Researcher: The target is a phage protein, or possibly one domain of it: MAKLKRNIIQLVEDPKANEIKLQTYLTPHFISFEIVYEAMDLIDDIEDENSTMKPREIADRLMDMVVKIYDNQFAVKDLKERMHAPDGMNALREQVVFITQGQQTEETRNFIQNMK

The starting binder is a nanobody, numbered sequentially rather than by an antibody scheme: QVQLQESGGGLVQAGGSLRLSCAASGRTSSVVSMGWFRQAPGKEREFVAAISLILGRTKYVDSVKGRFTISRDNSKNTVYLEMNSLKPEDTAVYYCGALLEFGRISEGPENYDYWGQGTQVTVSS

The two are predicted to dock like this:
């Protein structure tokens, strides 16, 4: 079988539950290069010396990008409500680094390797 | 956690060249830019150069423009500083820093999240 690189993101299933359970989403089997262009354009906007983006706008734009990377398997509202806030910005950055550079965490590689 | 290890420092005569390396390990997928800073005895740590790891956008302090080149090898999680036409005033401990926050490339050392141990560069006349 073809072994295309995939990434994961984990969202809390029910943030108000006594016992926290995670739901895992995977990137689609195929991601078009158009998604990479969109991610690079976003980063170019963020890094522009004349940028007026505030941290909230950057986070919102990153969330929009992550929803596109995952082919709308969840919405921005899910990221805002079901991602643990102390980890959230790092998680969003890792998705953009994955799509532009192909890098995965060790945890992600292990998860993918252990799938049926 | 990101660990940074600098190498490539040494003693060189004025006009000479050195190439510094900074190898990143650990959770490197979180790093969005890396930079070089330097600290001479009795002085504050000052910005030298930085690079965006995704787009390759670079920034340099004016005093090194045209002489120093920062670059990245994505496959090795390594950033380089090629230093040419070295001057005695370039003498310092050179530190590599990692930045995890998206944004304009930072020249401020207080904004960097992880640091290496430093490598000594000494330029003799």
């Amino acid at each position: 079988m073809a072994k295309l690189k995939r990434n994961i993101i984990q969202l809390v299933e029910d943030p108000k539950a006594n016992e926290i359970k995670l739901q895992t989403y995977l990137t689609p089997h195929f991601i078009s290069f158009e998604i990479v262009y969109e991610a690079m354009d976003l980063i170019d906007d963020i890094e522009d010396e004349n940028s007026t983006m505030k941290p909230r706008e950057i986070a919102d734009r990153l969330m929009d990008m992550v929803v596109k990377i995952y082919d709308n398997q969840f919405a921005v509202k899910d990221l805002k409500e079901r991602m643990h806030a102390p980890d959230g910005m790092n998680a969003l950055r890792e998705q953009v680094v994955f799509i532009t550079q192909g890098q995965q965490t060790e945890e992600t590689r292990n998860f993918i390797q252990n799938m049926k | 956690q990101v660990q940074l290890q600098e190498s490539g420092g040494g003693l060189v005569q004025a006009g000479g060249s050195l190439r510094l390396s900074c190898a990143a390990s650990g959770r490197t997928s979180s790093v969005v830019s890396m930079g070089w800073f330097r600290q001479a005895p009795g002085k504050e740590r000052e910005f030298v150069a930085a690079i965006s790891l995704i787009l390759g956008r670079t920034k340099y302090v004016d005093s090194v423009k045209g002489r120093f080149t920062i670059s990245r090898d994505n496959s090795k999680n390594t950033v380089y500083l090629e230093m040419n036409s070295l001057k005695p005033e370039d003498t310092a401990v050179y530190y590599c820093g990692a930045l995890l926050e998206f944004g304009r490339i930072s020249e401020g050392p207080e904004n960097y999240d992880y640091w290496g141990q430093g490598t000594q560069v000494t330029v003799s006349s």

Where does it sit?

Modeller: On a mostly helical site, with an acidic stretch from target D44 to E49 beside hydrophobic residues such as I43 and V96. All structures and binding changes here are computed predictions, not laboratory measurements. Each trial mutates the template, the best nanobody so far.

Researcher: How does I54L+L100S+G103T+R104Y fare?

Modeller: It comes out far behind in the prediction, with no reliable pose. In the template, CDR2's I54 rests on target I43. In CDR3, L100's backbone hydrogen-bonds to target R93, G103 grazes I46 and E47, and R104 lies against D48 and E49. No single mutation can be blamed.

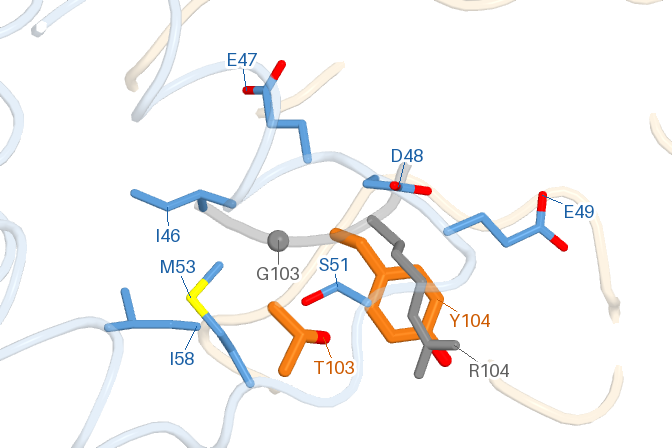
R104Y and G103T near target I46 to E49, with old side chains gray, new ones orange and target residues blue. Here and below, any dashes link polar atoms that lie close in one sampled model; the discussion ignores those that don't recur across predictions.

Researcher: And G103R alone?

Modeller: The modelled interface deteriorates sharply, leaving the pose uncertain. Glycine has no side chain, so there may be little room beside target I46, or the loop may need its flexibility.

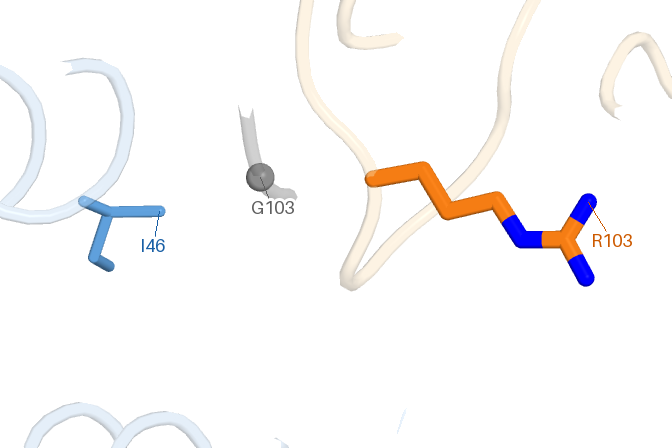
G103R, overlaid on the template's pose, near target I46.

Researcher: What about S29P+L53F+L55Y+F102Y, spanning all three CDRs?

Modeller: It falls far behind, without a dependable pose. Binder S29 and L53 only brush the target, but L55 covers target M40, I43 and D44, and F102 nestles among I43, I46, L62, R93 and V96. Tyrosine's hydroxyl may suit these largely hydrophobic spots poorly, though neither substitution is isolated.

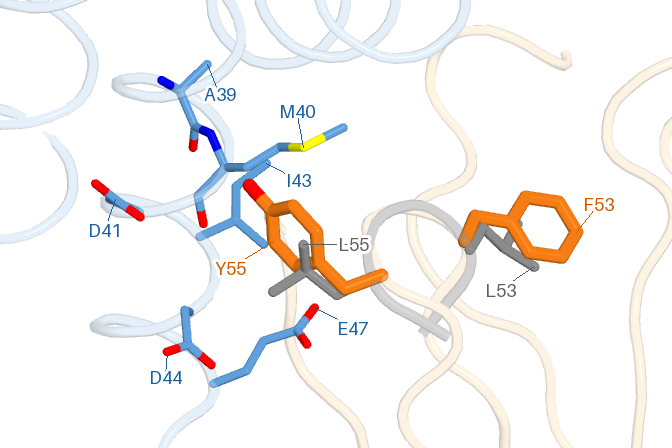
L55Y and L53F, overlaid on the template's pose, near target M40, I43 and D44.

Researcher: What does S52D+L100R do?

Modeller: The prediction is much worse, and the placement unclear. Binder S52 hydrogen-bonds to target E47, and L100 to R93. Both replacements would put like charges together, so either could cause repulsion.

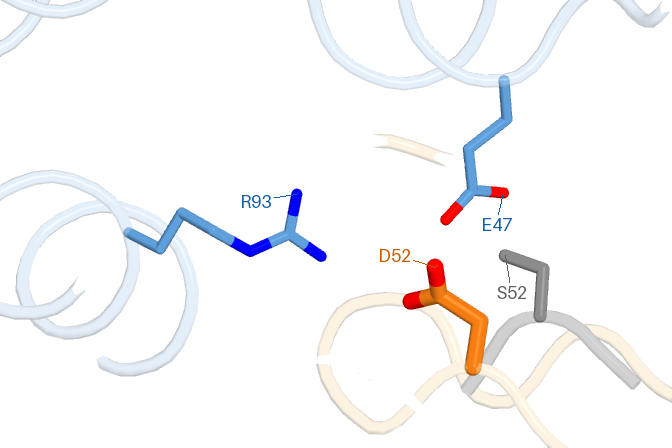
S52D with target E47 and R93.

Researcher: And R57K, in CDR2?

Modeller: The modelled interface holds about level, so the template stays. Arginine forms salt bridges with target D44 and E47. Lysine keeps the D44 bridge and hydrogen-bonds to that residue's backbone, while binder R27 gains a bridge to target E107, perhaps offsetting the loss.

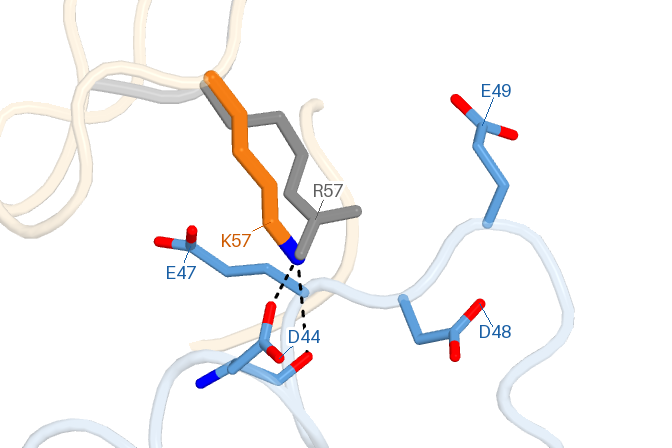
R57K with target D44 and E47.

Researcher: What happens with R104P?

Modeller: It comes out ahead in the prediction and becomes the template. Arginine lies against target D48 and E49 and hydrogen-bonds to E49's backbone. Proline gives up that bond and rests on E47 and E49, while binder R27 gains a salt bridge to target E107. The rigid ring may steady CDR3.

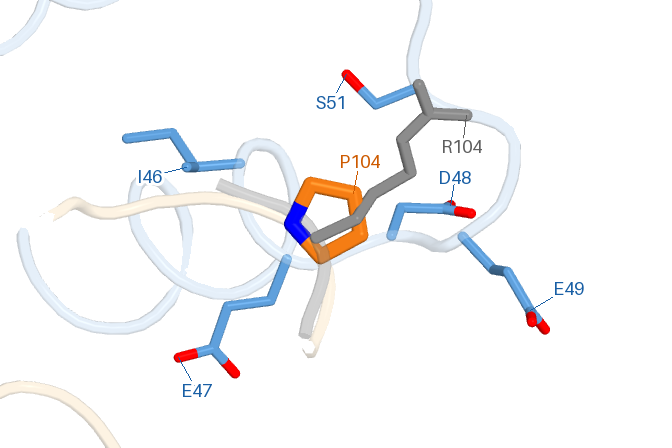
R104P beside target E47, D48 and E49.

Researcher: How about I54M+K59R+L100V+F102Y?

Modeller: The modelled interface deteriorates greatly, and no trustworthy pose emerges. The mutations disturb binder I54 on target I43 and T100, K59's salt bridge to E49, L100 beside R93, and F102's pocket. Even chemically similar replacements can fail together.

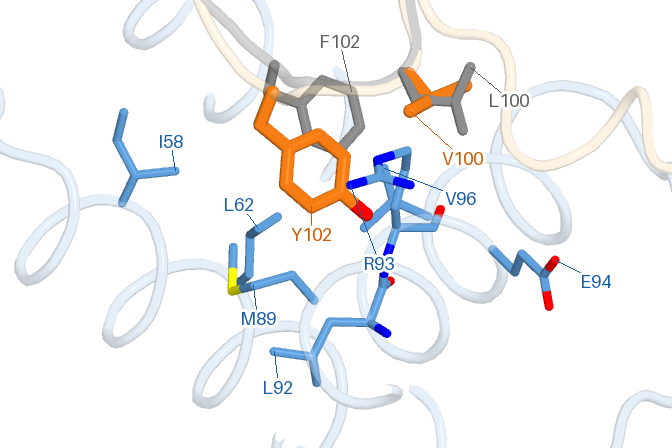
F102Y and L100V, overlaid on the template's pose, near target L62, R93 and V96.

Researcher: What about R57K now that P104 is present?

Modeller: This time it comes out behind. Lysine keeps the salt bridge to target D44, but loses arginine's contact with E47 and its hydrogen bonds to the D44 and E47 backbones. Gains elsewhere, including binder I54 bonding to target Q101, apparently don't compensate. The swap's effect seems to depend on its surroundings.

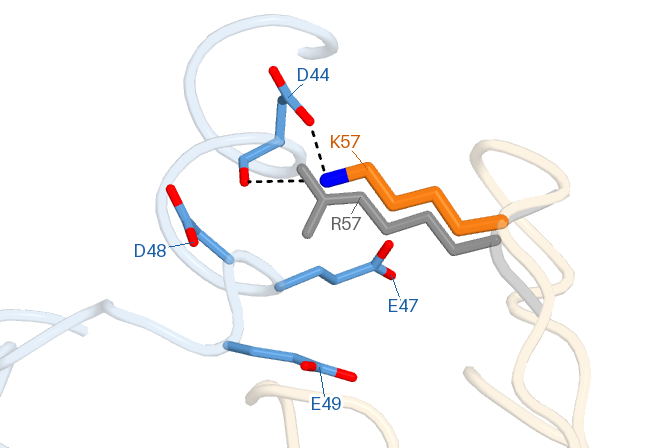
R57K alongside target D44 and E47.

Researcher: And L55R+P104Y?

Modeller: It lands far behind in the prediction, with no settled pose. Arginine puts a charge where leucine covers target M40 and I43, and tyrosine replaces the compact proline against E47 and E49. Either could be responsible.

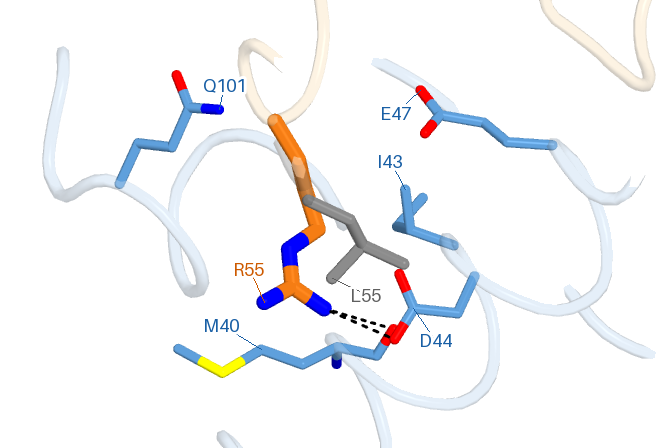
L55R near target M40, I43 and D44.

Researcher: What does R57Y+F102G give?

Modeller: A much poorer modelled interface, with the nanobody's position in doubt. Tyrosine cannot keep the salt bridge to target D44, and glycine removes the ring that fills the pocket around L62 and V96. Both losses plausibly matter.

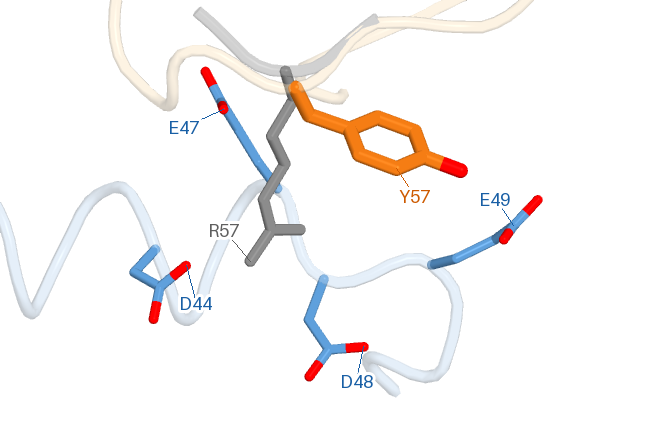
R57Y, overlaid on the template's pose, near target D44 and E47.

Researcher: And L55W+R57T?

Modeller: The prediction drops steeply and offers no convincing pose. Tryptophan may be too bulky for leucine's place on target M40 and I43, while threonine lacks the charge to pair with D44.

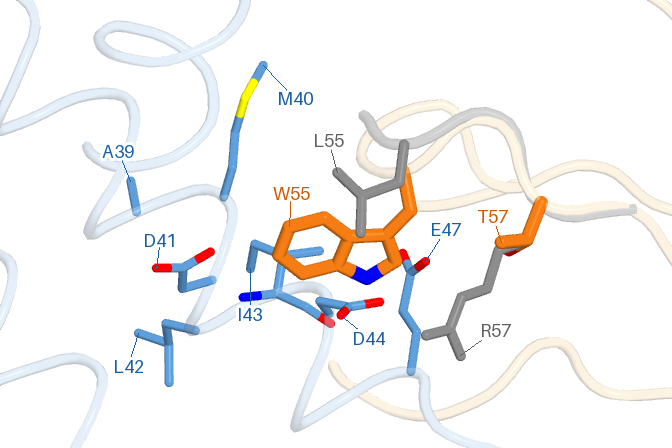
L55W and R57T, overlaid on the template's pose, near target M40, I43 and D44.

Researcher: How does S29L+S52T do?

Modeller: The modelled interface improves, making this the template. In CDR1, position 29 trades a hydrogen bond to target E94 for packing against the Q103 to T105 loop. T52 keeps serine's hydrogen bond to target E47 and also presses against it. Binder R27 loses its bridge to target E107. Added nonpolar contact may explain the gain, but either mutation could supply it.

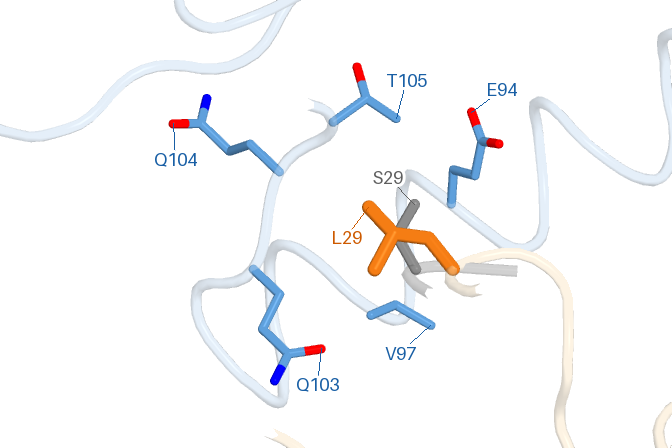
S29L with target E94, Q103, Q104 and T105.

Researcher: What about L53R+R57K+L99R+N111D?

Modeller: It comes out ahead in the prediction, and all four are carried forward. Where leucine hardly reaches target Q101, R53 lies against V97 and Q101 and hydrogen-bonds to Q101 and Q103. K57 keeps the salt bridge to target D44 but loses the one to E47. Positions 99 and 111 in CDR3 have no lasting target contact before or after. R53 is a plausible contributor, though it isn't isolated.

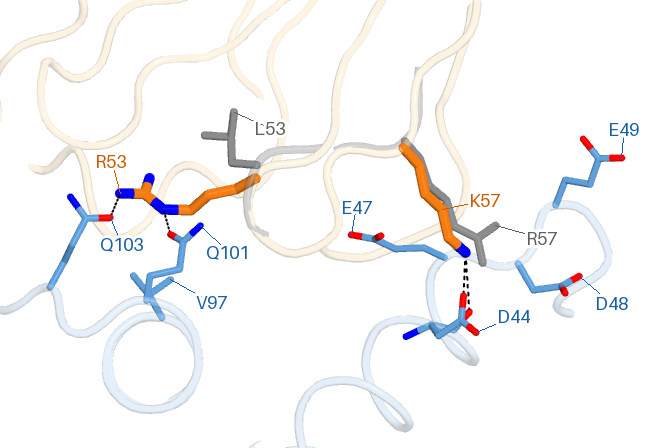
R57K and L53R with target D44, E47, V97, Q101 and Q103.

Researcher: And L29E+R53Q?

Modeller: The modelled interface deteriorates. Of leucine's contacts with target E94 and Q103 to T105, glutamate keeps only T105, perhaps because E94 repels it. The shorter glutamine loses arginine's hydrogen bonds and only skims target Q101. Binder R27 also loses a salt bridge to target D87.

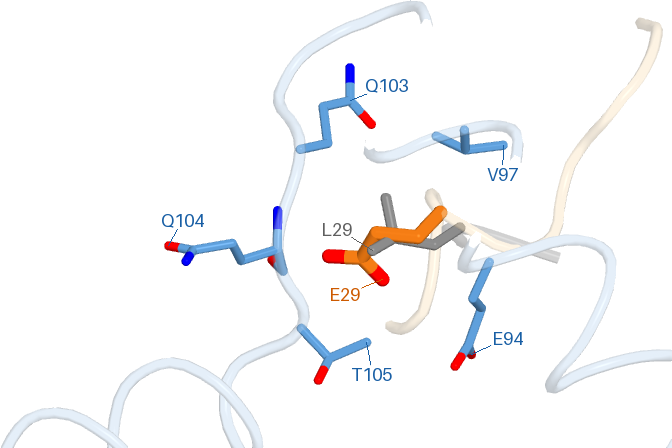
L29E near target E94 and Q103 to T105.

Researcher: What does G108E do, in CDR3?

Modeller: The prediction is essentially unchanged, and the template stays. Neither residue makes lasting contact with the target, which probably explains the tolerance, although binder R53 loses its packing against target Q101.

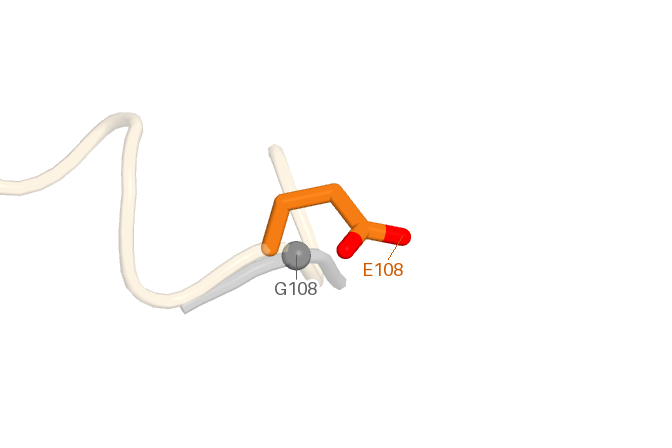
G108E, with no target residue close enough to be drawn.

Researcher: And L100V alone?

Modeller: It comes out about even and isn't kept. The hydrogen bond to target R93 comes from the backbone, so valine preserves it. Valine also leans on R93, while binder V32 stops doing so. This hints that L100V's companions caused the earlier setback, though the template differed.

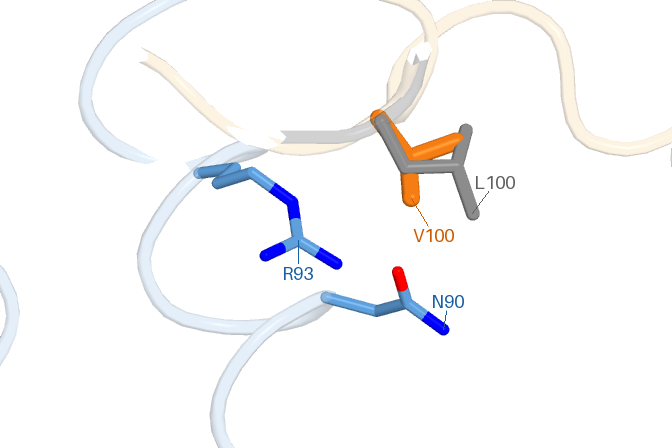
L100V with target N90 and R93.

Researcher: What about F102H+G103Y?

Modeller: It comes out far behind in the prediction. The more polar histidine loses phenylalanine's hold on target I43, L62, R93 and V96. Tyrosine settles against target I46, E47 and R93, perhaps displacing its neighbour, and CDR1 loses contacts with target N90 and E94.

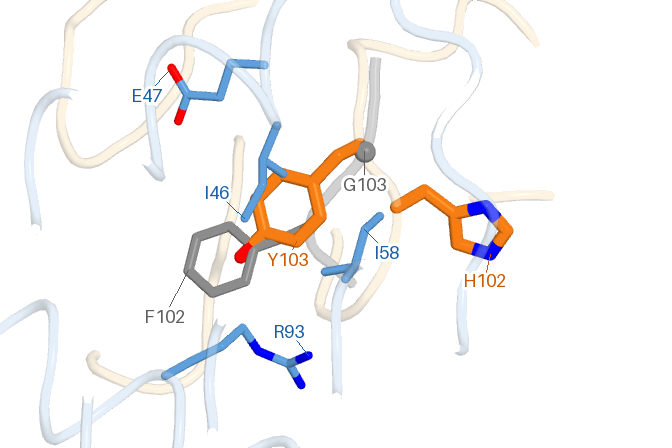
F102H and G103Y, with the template overlaid on the new pose, near target I46, E47 and R93.

Researcher: Which design is best overall?

Modeller: The one carrying S29L+S52T+L53R+R57K+L99R+R104P+N111D. It is far ahead of the start in the prediction, with a confidently modelled interface: QVQLQESGGGLVQAGGSLRLSCAASGRTLSVVSMGWFRQAPGKEREFVAAITRILGKTKYVDSVKGRFTISRDNSKNTVYLEMNSLKPEDTAVYYCGARLEFGPISEGPEDYDYWGQGTQVTVSS

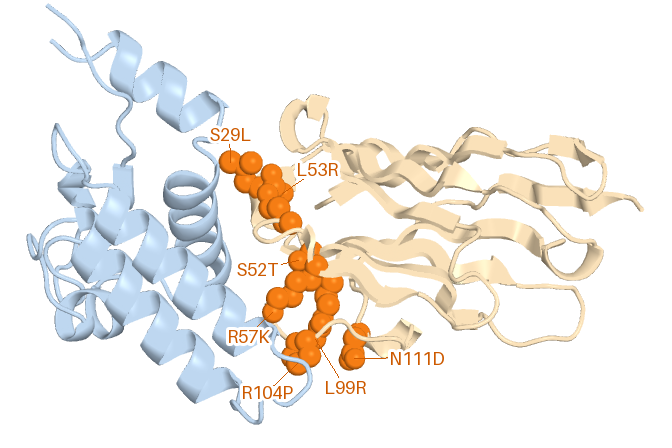
The final complex, target pale blue and binder pale orange, with side chains that differ from the start as orange spheres.

Researcher: So what does this target want from a binder?

Modeller: The predictions favor a hydrophobic centre, with binder F102 in the pocket of target I43, L62, R93 and V96, and I54 and L55 over the patch around I43. Facing the acidic stretch, they favor a small hydroxyl-bearing residue at binder 52 for target E47, a positive charge at 57 for D44, and proline at 104.

Across the site, the preferred design has binder L29 against target Q103 to T105, R53 hydrogen-bonding to Q101 and Q103, and R27 and S30 holding E94. Binder 100 bonds to target R93 through its backbone and accepts leucine or valine.

The predictions argue against enlarging binder G103 or facing target residues with like charges. Every variant replacing binder I54, L55 or F102 also falls far behind, though always alongside other mutations, so the case for keeping each is an inference.